Researcher: The surface in question is a mostly helical face of phosphohistidine phosphatase from Cytophagales, covered by an 86-residue minibinder.

The target sequence is MARWLYLMRHAQSAERQSGQHDKDRDLTGTGMKEAATIGHFLKKNNYDVDLIVSSAAKRAESTARLVHGILNLKTEIHVEESLYEASVRNLLELTCGLDDGFKNILLIGHNPYISYFAELLTKAEIGSMATAGLVSIQFEISKWAEVTEGSGSFENYIHPSIIE

The starting binder is SLRNEYLELGDRAQLFVYFDEEGDREGLLVINADSEDEIEERLEEAVEIINEELDVDVDADDFEILEFYEYDDVNEYTVIYEVELN

A model of the two together, with the target as the first chain:
């Protein structure tokens, strides 16, 4: 039984303003267009996404809102506070705890750990993911708890500069 | 200080407010719809809400189409508009 994990780095963000908390930094206009481009790509190519799990950072939530709207998803975006400062180990623990009722999950997080996590799961050399970059990983598992280092198949890495 | 704003305009339209490099206030309006007629209806509704909430005076003609996505297999549309909100 196949399950899909899509790992996405949030889109391009504005620089921190004086007195602004980092968590409150949001997307630039370019970042909003990046997120829409990825949402369009996913919808045009019939990607199945059952749930979006987003970091609590404003920039991740805005990325999630754009993709969610374009995909016309019925499930609400799940905001996960622990994603904002997640290590690779935290990302693995979170992934293993995902609801088994959702087979195709888009997880929106932050560099560098989202990129390291993609490499941990697939053993592929992916490097530093671009803003709004999305890595598609397939697992032959019946439960998310079966996810371990090296257990995912790298299928695709897309980002706005390589699609239109 | 400059900051982005976000407005939900019903269940299928969203306005993202941001400032460009010159400091001009811009809007990116995303409408998701099941027909072209629904797009027009949602744009008119969005204009009313935007004018009220942001205290501006725009009309539908001020919105430039940036992207028009059509998804024939599910009969859905996404339109992204750009508008100046100064």
């Amino acid at each position: 039984m196949a399950r899909w994990l899509y790992l996405m780095r949030h889109a391009q963000s504005a620089e921190r303003q004086s007195g602004q908390h980092d968590k409150d930094r949001d997307l630039t206009g370019t970042g909003m267009k990046e997120a829409a481009t990825i949402g369009h790509f996913l919808k045009k190519n019939n990607y199945d996404v059952d749930l979006i799990v987003s970091s609590a950072a404003k920039r991740a939530e805005s990325t999630a809102r754009l993709v969610h709207g374009i995909l016309n998803l019925k499930t609400e975006i799940h905001v996960e506070e622990s994603l904002y400062e997640a290590s690779v180990r935290n990302l693995l623990e979170l992934t293993c705890g995902l609801d088994d009722g959702f087979k195709n999950i888009l997880l929106i997080g932050h560099n560098p750990y989202i990129s390291y996590f993609a490499e941990l799961l697939t053993k592929a050399e992916i490097g530093s993911m671009a803003t709004a970059g999305l890595v598609s990983i397939q697992f032959e598992i019946s439960k998310w708890a079966e996810v371990t280092e090296g257990s995912g198949s790298f299928e695709n890495y897309i980002h706005p500069s390589i699609i239109e | 200080s400059l900051r982005n704003e976000y407005l939900e305009l019903g269940d299928r339209a969203q306005l993202f407010v941001y400032f460009d490099e010159e400091g001009d206030r811009e809007g990116l309006l995303v409408i998701n719809a099941d027909s072209e007629d629904e797009i027009e209806e949602r744009l008119e509704e969005a204009v009313e809400i935007i004018n009220e909430e942001l205290d501006v005076d725009v009309d539908a003609d001020d919105f430039e189409i940036l992207e028009f996505y059509e998804y024939d297999d599910v009969n859905e549309y996404t339109v992204i508009y750009e508008v100046e909100l100064n």

Modeller: The binder lays its strands across that face, with Phe16 and Tyr18 on target Met32, and Glu76 pairing with target Lys43. All structures and binding effects here are computed and await experimental confirmation.

Researcher: Before I order a binder with isoleucine in place of Asn4, leucine in place of Tyr69 and tryptophan in place of Thr78, does that hurt binding?

Modeller: Yes, predicted binding suffers badly. The original residues meet target Asp26, His40 and, marginally, Ile70, respectively. This mutant cannot be placed reliably, so the cause is unclear.

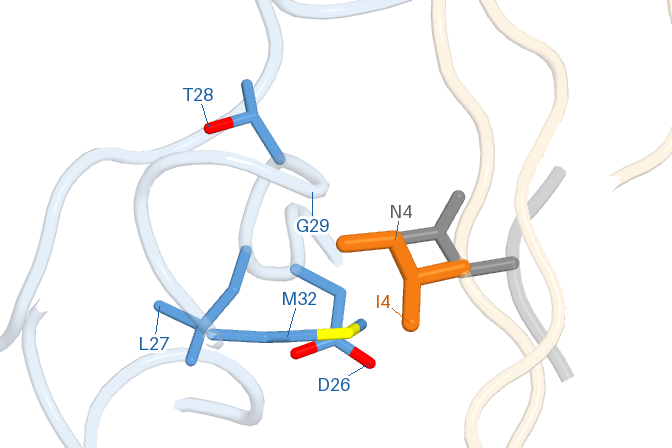
Isoleucine (orange) in place of Asn4 (gray), overlaid on the earlier pose near target Asp26 and Met32 (blue). These views use one predicted model apiece and draw its polar contacts as dashes; the discussion ignores those that don't recur across predictions.

Researcher: Would phenylalanine in place of both Glu67 and Tyr69 hurt how it sticks?

Modeller: No, it is predicted to help. Glu67 has no stable partner, whereas Phe67 covers target Ala36, Thr37 and His40. The ring at 69 moves from target His40 to Lys43 and Lys44. Added nonpolar contact probably outweighs binder Tyr71 losing its hydrogen bond to target His40. This becomes the parent sequence.

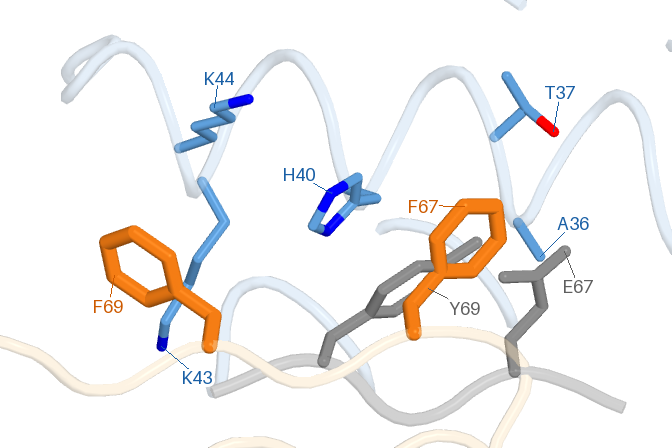
Phenylalanine in place of Glu67 and Tyr69, beside target Ala36, His40 and Lys44.

Researcher: With glutamine in place of Phe67 and tyrosine in place of Phe69, should we expect improvement?

Modeller: No, expect a decline. Gln67 only grazes target Thr37, and Tyr69 returns to target His40, apparently undoing the extra helix coverage.

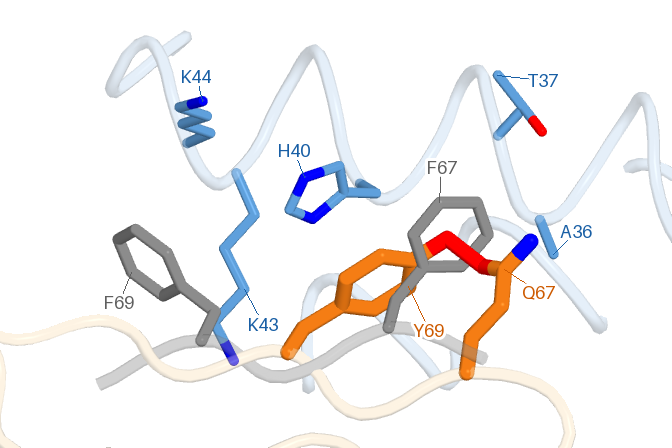
Glutamine in place of Phe67 and tyrosine in place of Phe69, near target Thr37 and His40.

Researcher: Does ordering glutamate in place of Leu28 and methionine in place of Phe69 cost us binding?

Modeller: Yes, heavily in the prediction, and the binder sits differently. Met69 gives up target Lys43 and Lys44. Glu28 still meets target Met32, but a charge probably suits that greasy neighbour poorly.

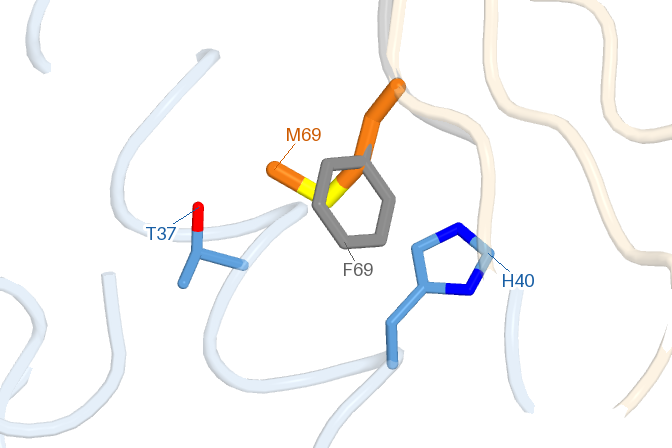
Methionine in place of Phe69 near target Thr37 and His40, with the parent overlaid on the new pose.

Researcher: Would glutamate in place of both Gln14 and Phe67, with tyrosine in place of Phe69, hurt?

Modeller: Yes, it's predicted to hurt severely. Glu14 only skims the target, and Glu67 abandons target Ala36, Thr37 and His40. Binder Tyr69 and Tyr71 regain that histidine, apparently without making up the loss.

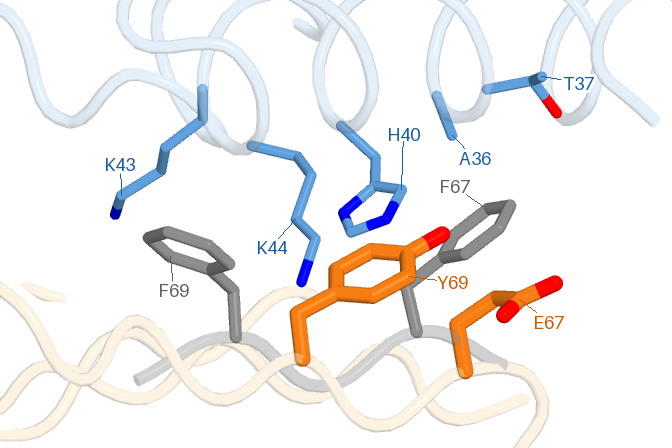
Glutamate in place of Phe67 and tyrosine in place of Phe69, beside target Ala36, Thr37 and His40.

Researcher: Should valine in place of Arg12, arginine in place of Gln14 and serine in place of Phe69 improve things?

Modeller: No, expect no meaningful change. Val12 has no steady partner, Arg14 rests on target Gly69, and Ser69 keeps target Lys44. Either the ring at 69 is dispensable or the other substitutions compensate. The parent sequence stays.

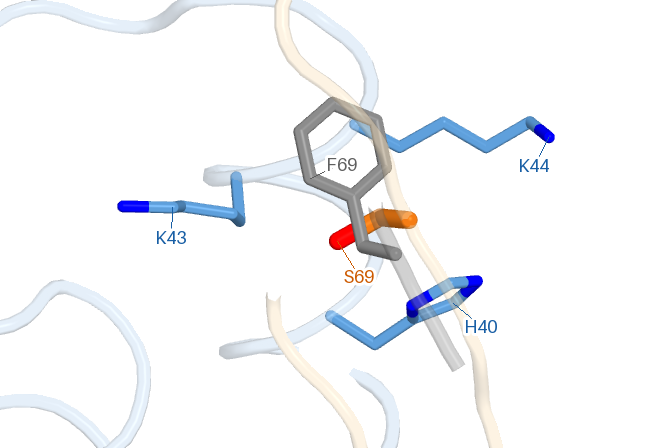
Serine in place of Phe69, near target His40, Lys43 and Lys44.

Researcher: Before I order arginine in place of Leu2, glutamate in place of Arg3 and leucine in place of Ile80, do they hurt?

Modeller: No, they actually help predicted binding, and this mutant becomes the parent sequence. Arg2 stays free, Leu80 loses target Ile70, and Glu3 brushes target Lys58. Charge attraction may contribute, but these contacts explain little.

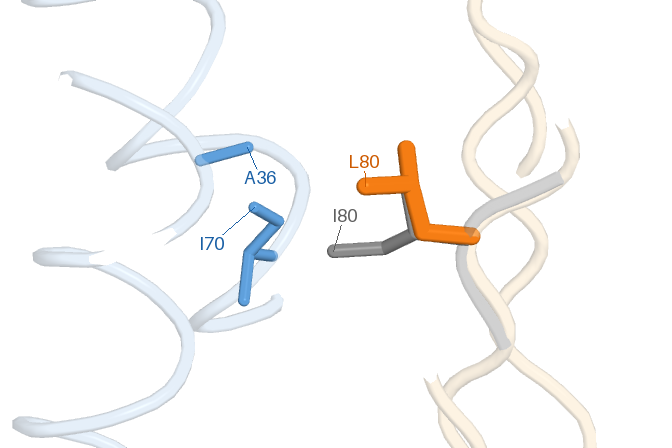
Leucine in place of Ile80, near target Ala36 and Ile70.

Researcher: Would phenylalanine in place of Tyr6, glycine in place of Val30 and histidine in place of Phe69 weaken its hold?

Modeller: Yes, a large loss is predicted. Phe6 keeps target Arg65, while His69 keeps target Lys44 but loses Lys43. Lacking a side chain, Gly30 releases target Gly69 and Ile70 and may loosen its own strand.

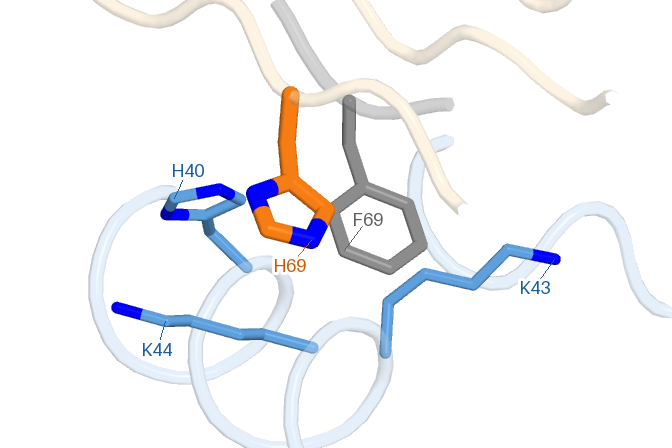
Histidine in place of Phe69, beside target His40, Lys43 and Lys44.

Researcher: If we introduced leucine in place of both Asn4 and Phe67, and arginine in place of Glu82, should the binder improve?

Modeller: No, expect a decline and a shifted pose. Leucine cannot reproduce Asn4's hydrogen bonds to target Asp26 and the Leu27 backbone. Leu67 loses target His40 and Ile70, and the charge reversal at 82 removes a salt bridge to target Lys33.

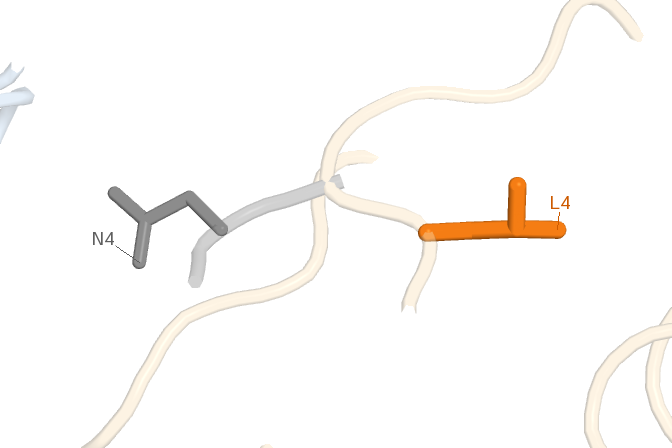
Leucine in place of Asn4, with the parent overlaid on the new pose.

Researcher: Is there harm in ordering tryptophan in place of Phe16, leucine in place of Phe67 and proline in place of Tyr71?

Modeller: Yes, modelled binding suffers. Trp16 adds target Met32 and Ser62 to its contacts, but Leu67 loses target Ile70. Pro71 makes no lasting contact and, lacking a backbone amide hydrogen, may disturb its strand.

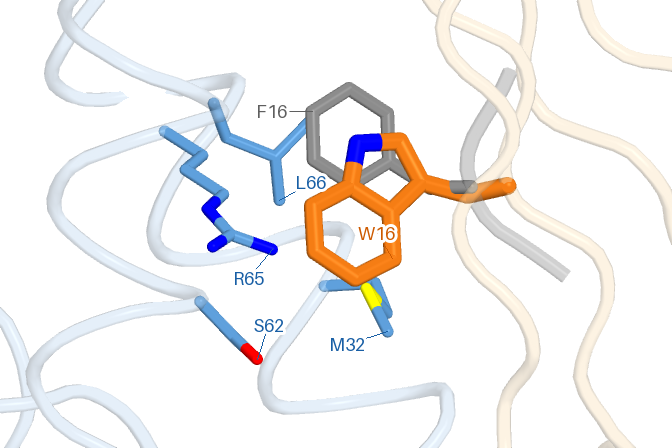
Tryptophan in place of Phe16, among target Met32, Ser62, Arg65 and Leu66.

Researcher: Would glutamine in place of Tyr6 and leucine in place of Arg12 hurt?

Modeller: Yes, they're predicted to hurt, although Gln6 hydrogen-bonds to target Arg65 and Leu12 removes a positive charge near target Lys74. Perhaps a ring lying against Arg65 is worth more than both.

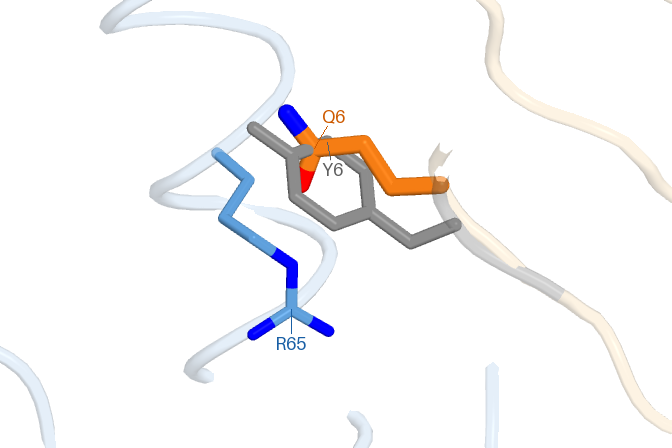
Glutamine in place of Tyr6, beside target Arg65.

Researcher: Should we expect gains from glutamine in place of both Tyr18 and Thr78, with tyrosine in place of Phe67?

Modeller: No, expect a steep decline. The pose shifts, and Tyr67 trades packing against target His40 and Ile70 for a hydrogen bond to Thr37. Gln18 and Gln78 bond to the target backbone at Gly29 and Ile70. Such bonds may not repay the cost of shedding water.

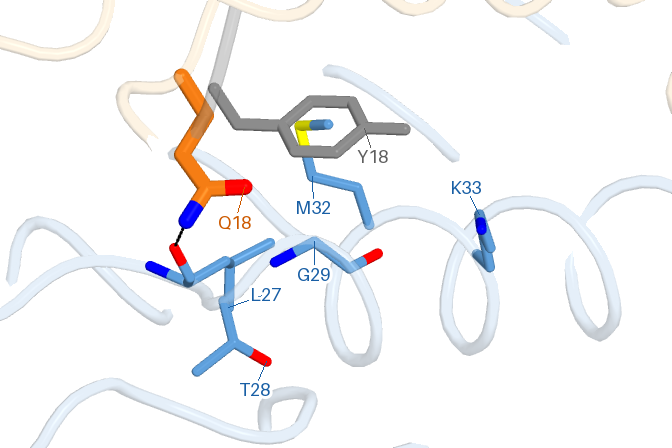
Glutamine in place of Tyr18, near target Thr28, Gly29 and Met32.

Researcher: Before isoleucine in place of Phe16 and phenylalanine in place of Tyr71 go on the order sheet, do they hurt?

Modeller: Yes, predicted binding suffers greatly. Ile16 keeps target Leu66 but exchanges Arg65 for Met32, and Phe71 just reaches target Asn46. Binder Asn4 loses its packing against target Asp26 while Tyr6 gains hydrogen bonds, so the contacts leave this large drop unexplained.

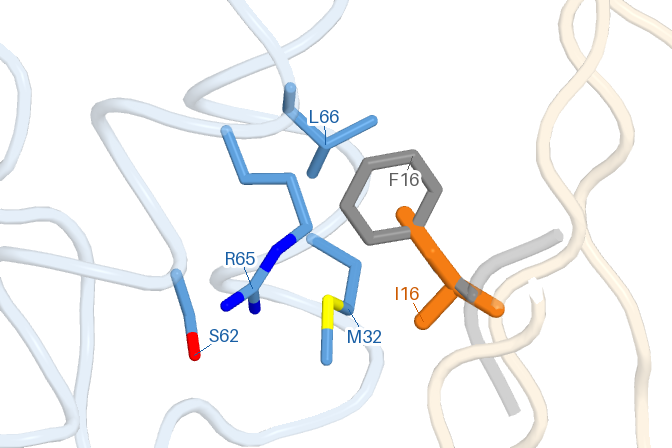
Isoleucine in place of Phe16, among target Met32, Arg65 and Leu66.

Researcher: Would leucine in place of Val30, lysine in place of Val74 and valine in place of Thr78 hurt?

Modeller: No, they're expected to help. Leu30 exchanges target Ile70 for Leu66, while Val78 keeps a nonpolar contact with target Ile70. Unlike valine, binder Lys74 reaches the target, hydrogen-bonding to Asn46 and the Lys43 backbone. Any could contribute, and all enter the parent sequence.

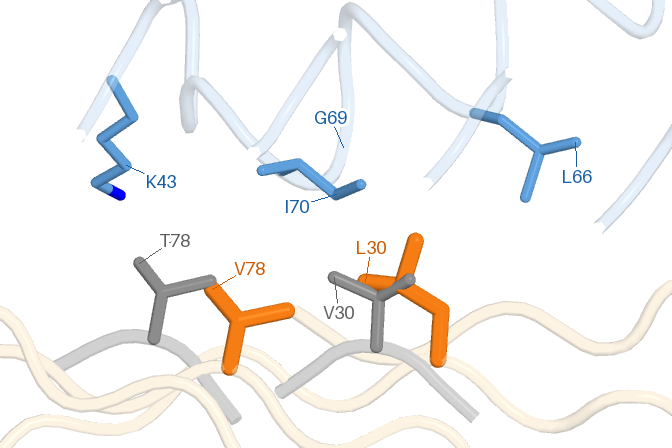
Leucine in place of Val30 and valine in place of Thr78, near target Leu66, Gly69 and Ile70.

Researcher: Should lysine in place of Tyr6 and histidine in place of Glu76 improve the binder?

Modeller: No, expect a sharp decline. Lys6 brings positive charge beside target Arg65, and His76 loses the salt bridge to target Lys43 and the hydrogen bond to Asn72. Both plausibly spoil the charge match.

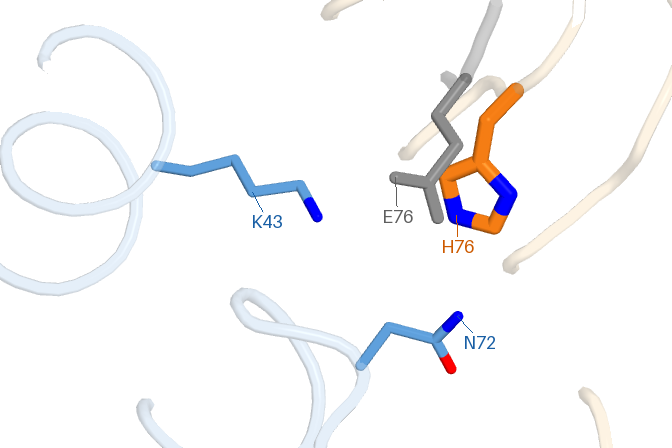
Histidine in place of Glu76, near target Lys43 and Asn72.

Researcher: Which design comes out best overall?

Modeller: The one carrying Arg2, Glu3, Leu30, Phe67, Phe69, Lys74, Val78 and Leu80, predicted to be far better than the start, with a confidently modelled interface.

Its sequence is SRENEYLELGDRAQLFVYFDEEGDREGLLLINADSEDEIEERLEEAVEIINEELDVDVDADDFEILFFFEYDDKNEYVVLYEVELN

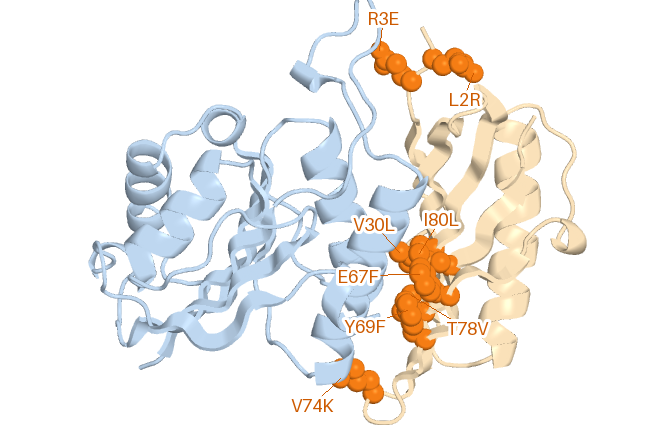
The final complex, with the target pale blue, the binder pale orange and substituted side chains as orange spheres.

Researcher: What does this target want from a binder?

Modeller: The predictions favor aromatic rings along its helices: binder Tyr6 on target Arg65, Phe16 and Tyr18 around target Met32, and Phe67 by target Ala36. Every mutant replacing Phe67 fares worse, whereas position 69 accepts serine in one combination. Nonpolar binder Leu28, Leu30 and Val78 cover target Met32, Leu66 and Ile70.

Around these, they favor polar partners: binder Glu3 for target Lys58, Asn4 for target Asp26 and the Leu27 backbone, and Lys74 and Glu76 around target Lys43. They disfavor glycine or proline in contacting strands, positive charge beside target Arg65, and trading rings for hydrogen bonds. Because the substitutions come in groups, each single-position preference remains an inference.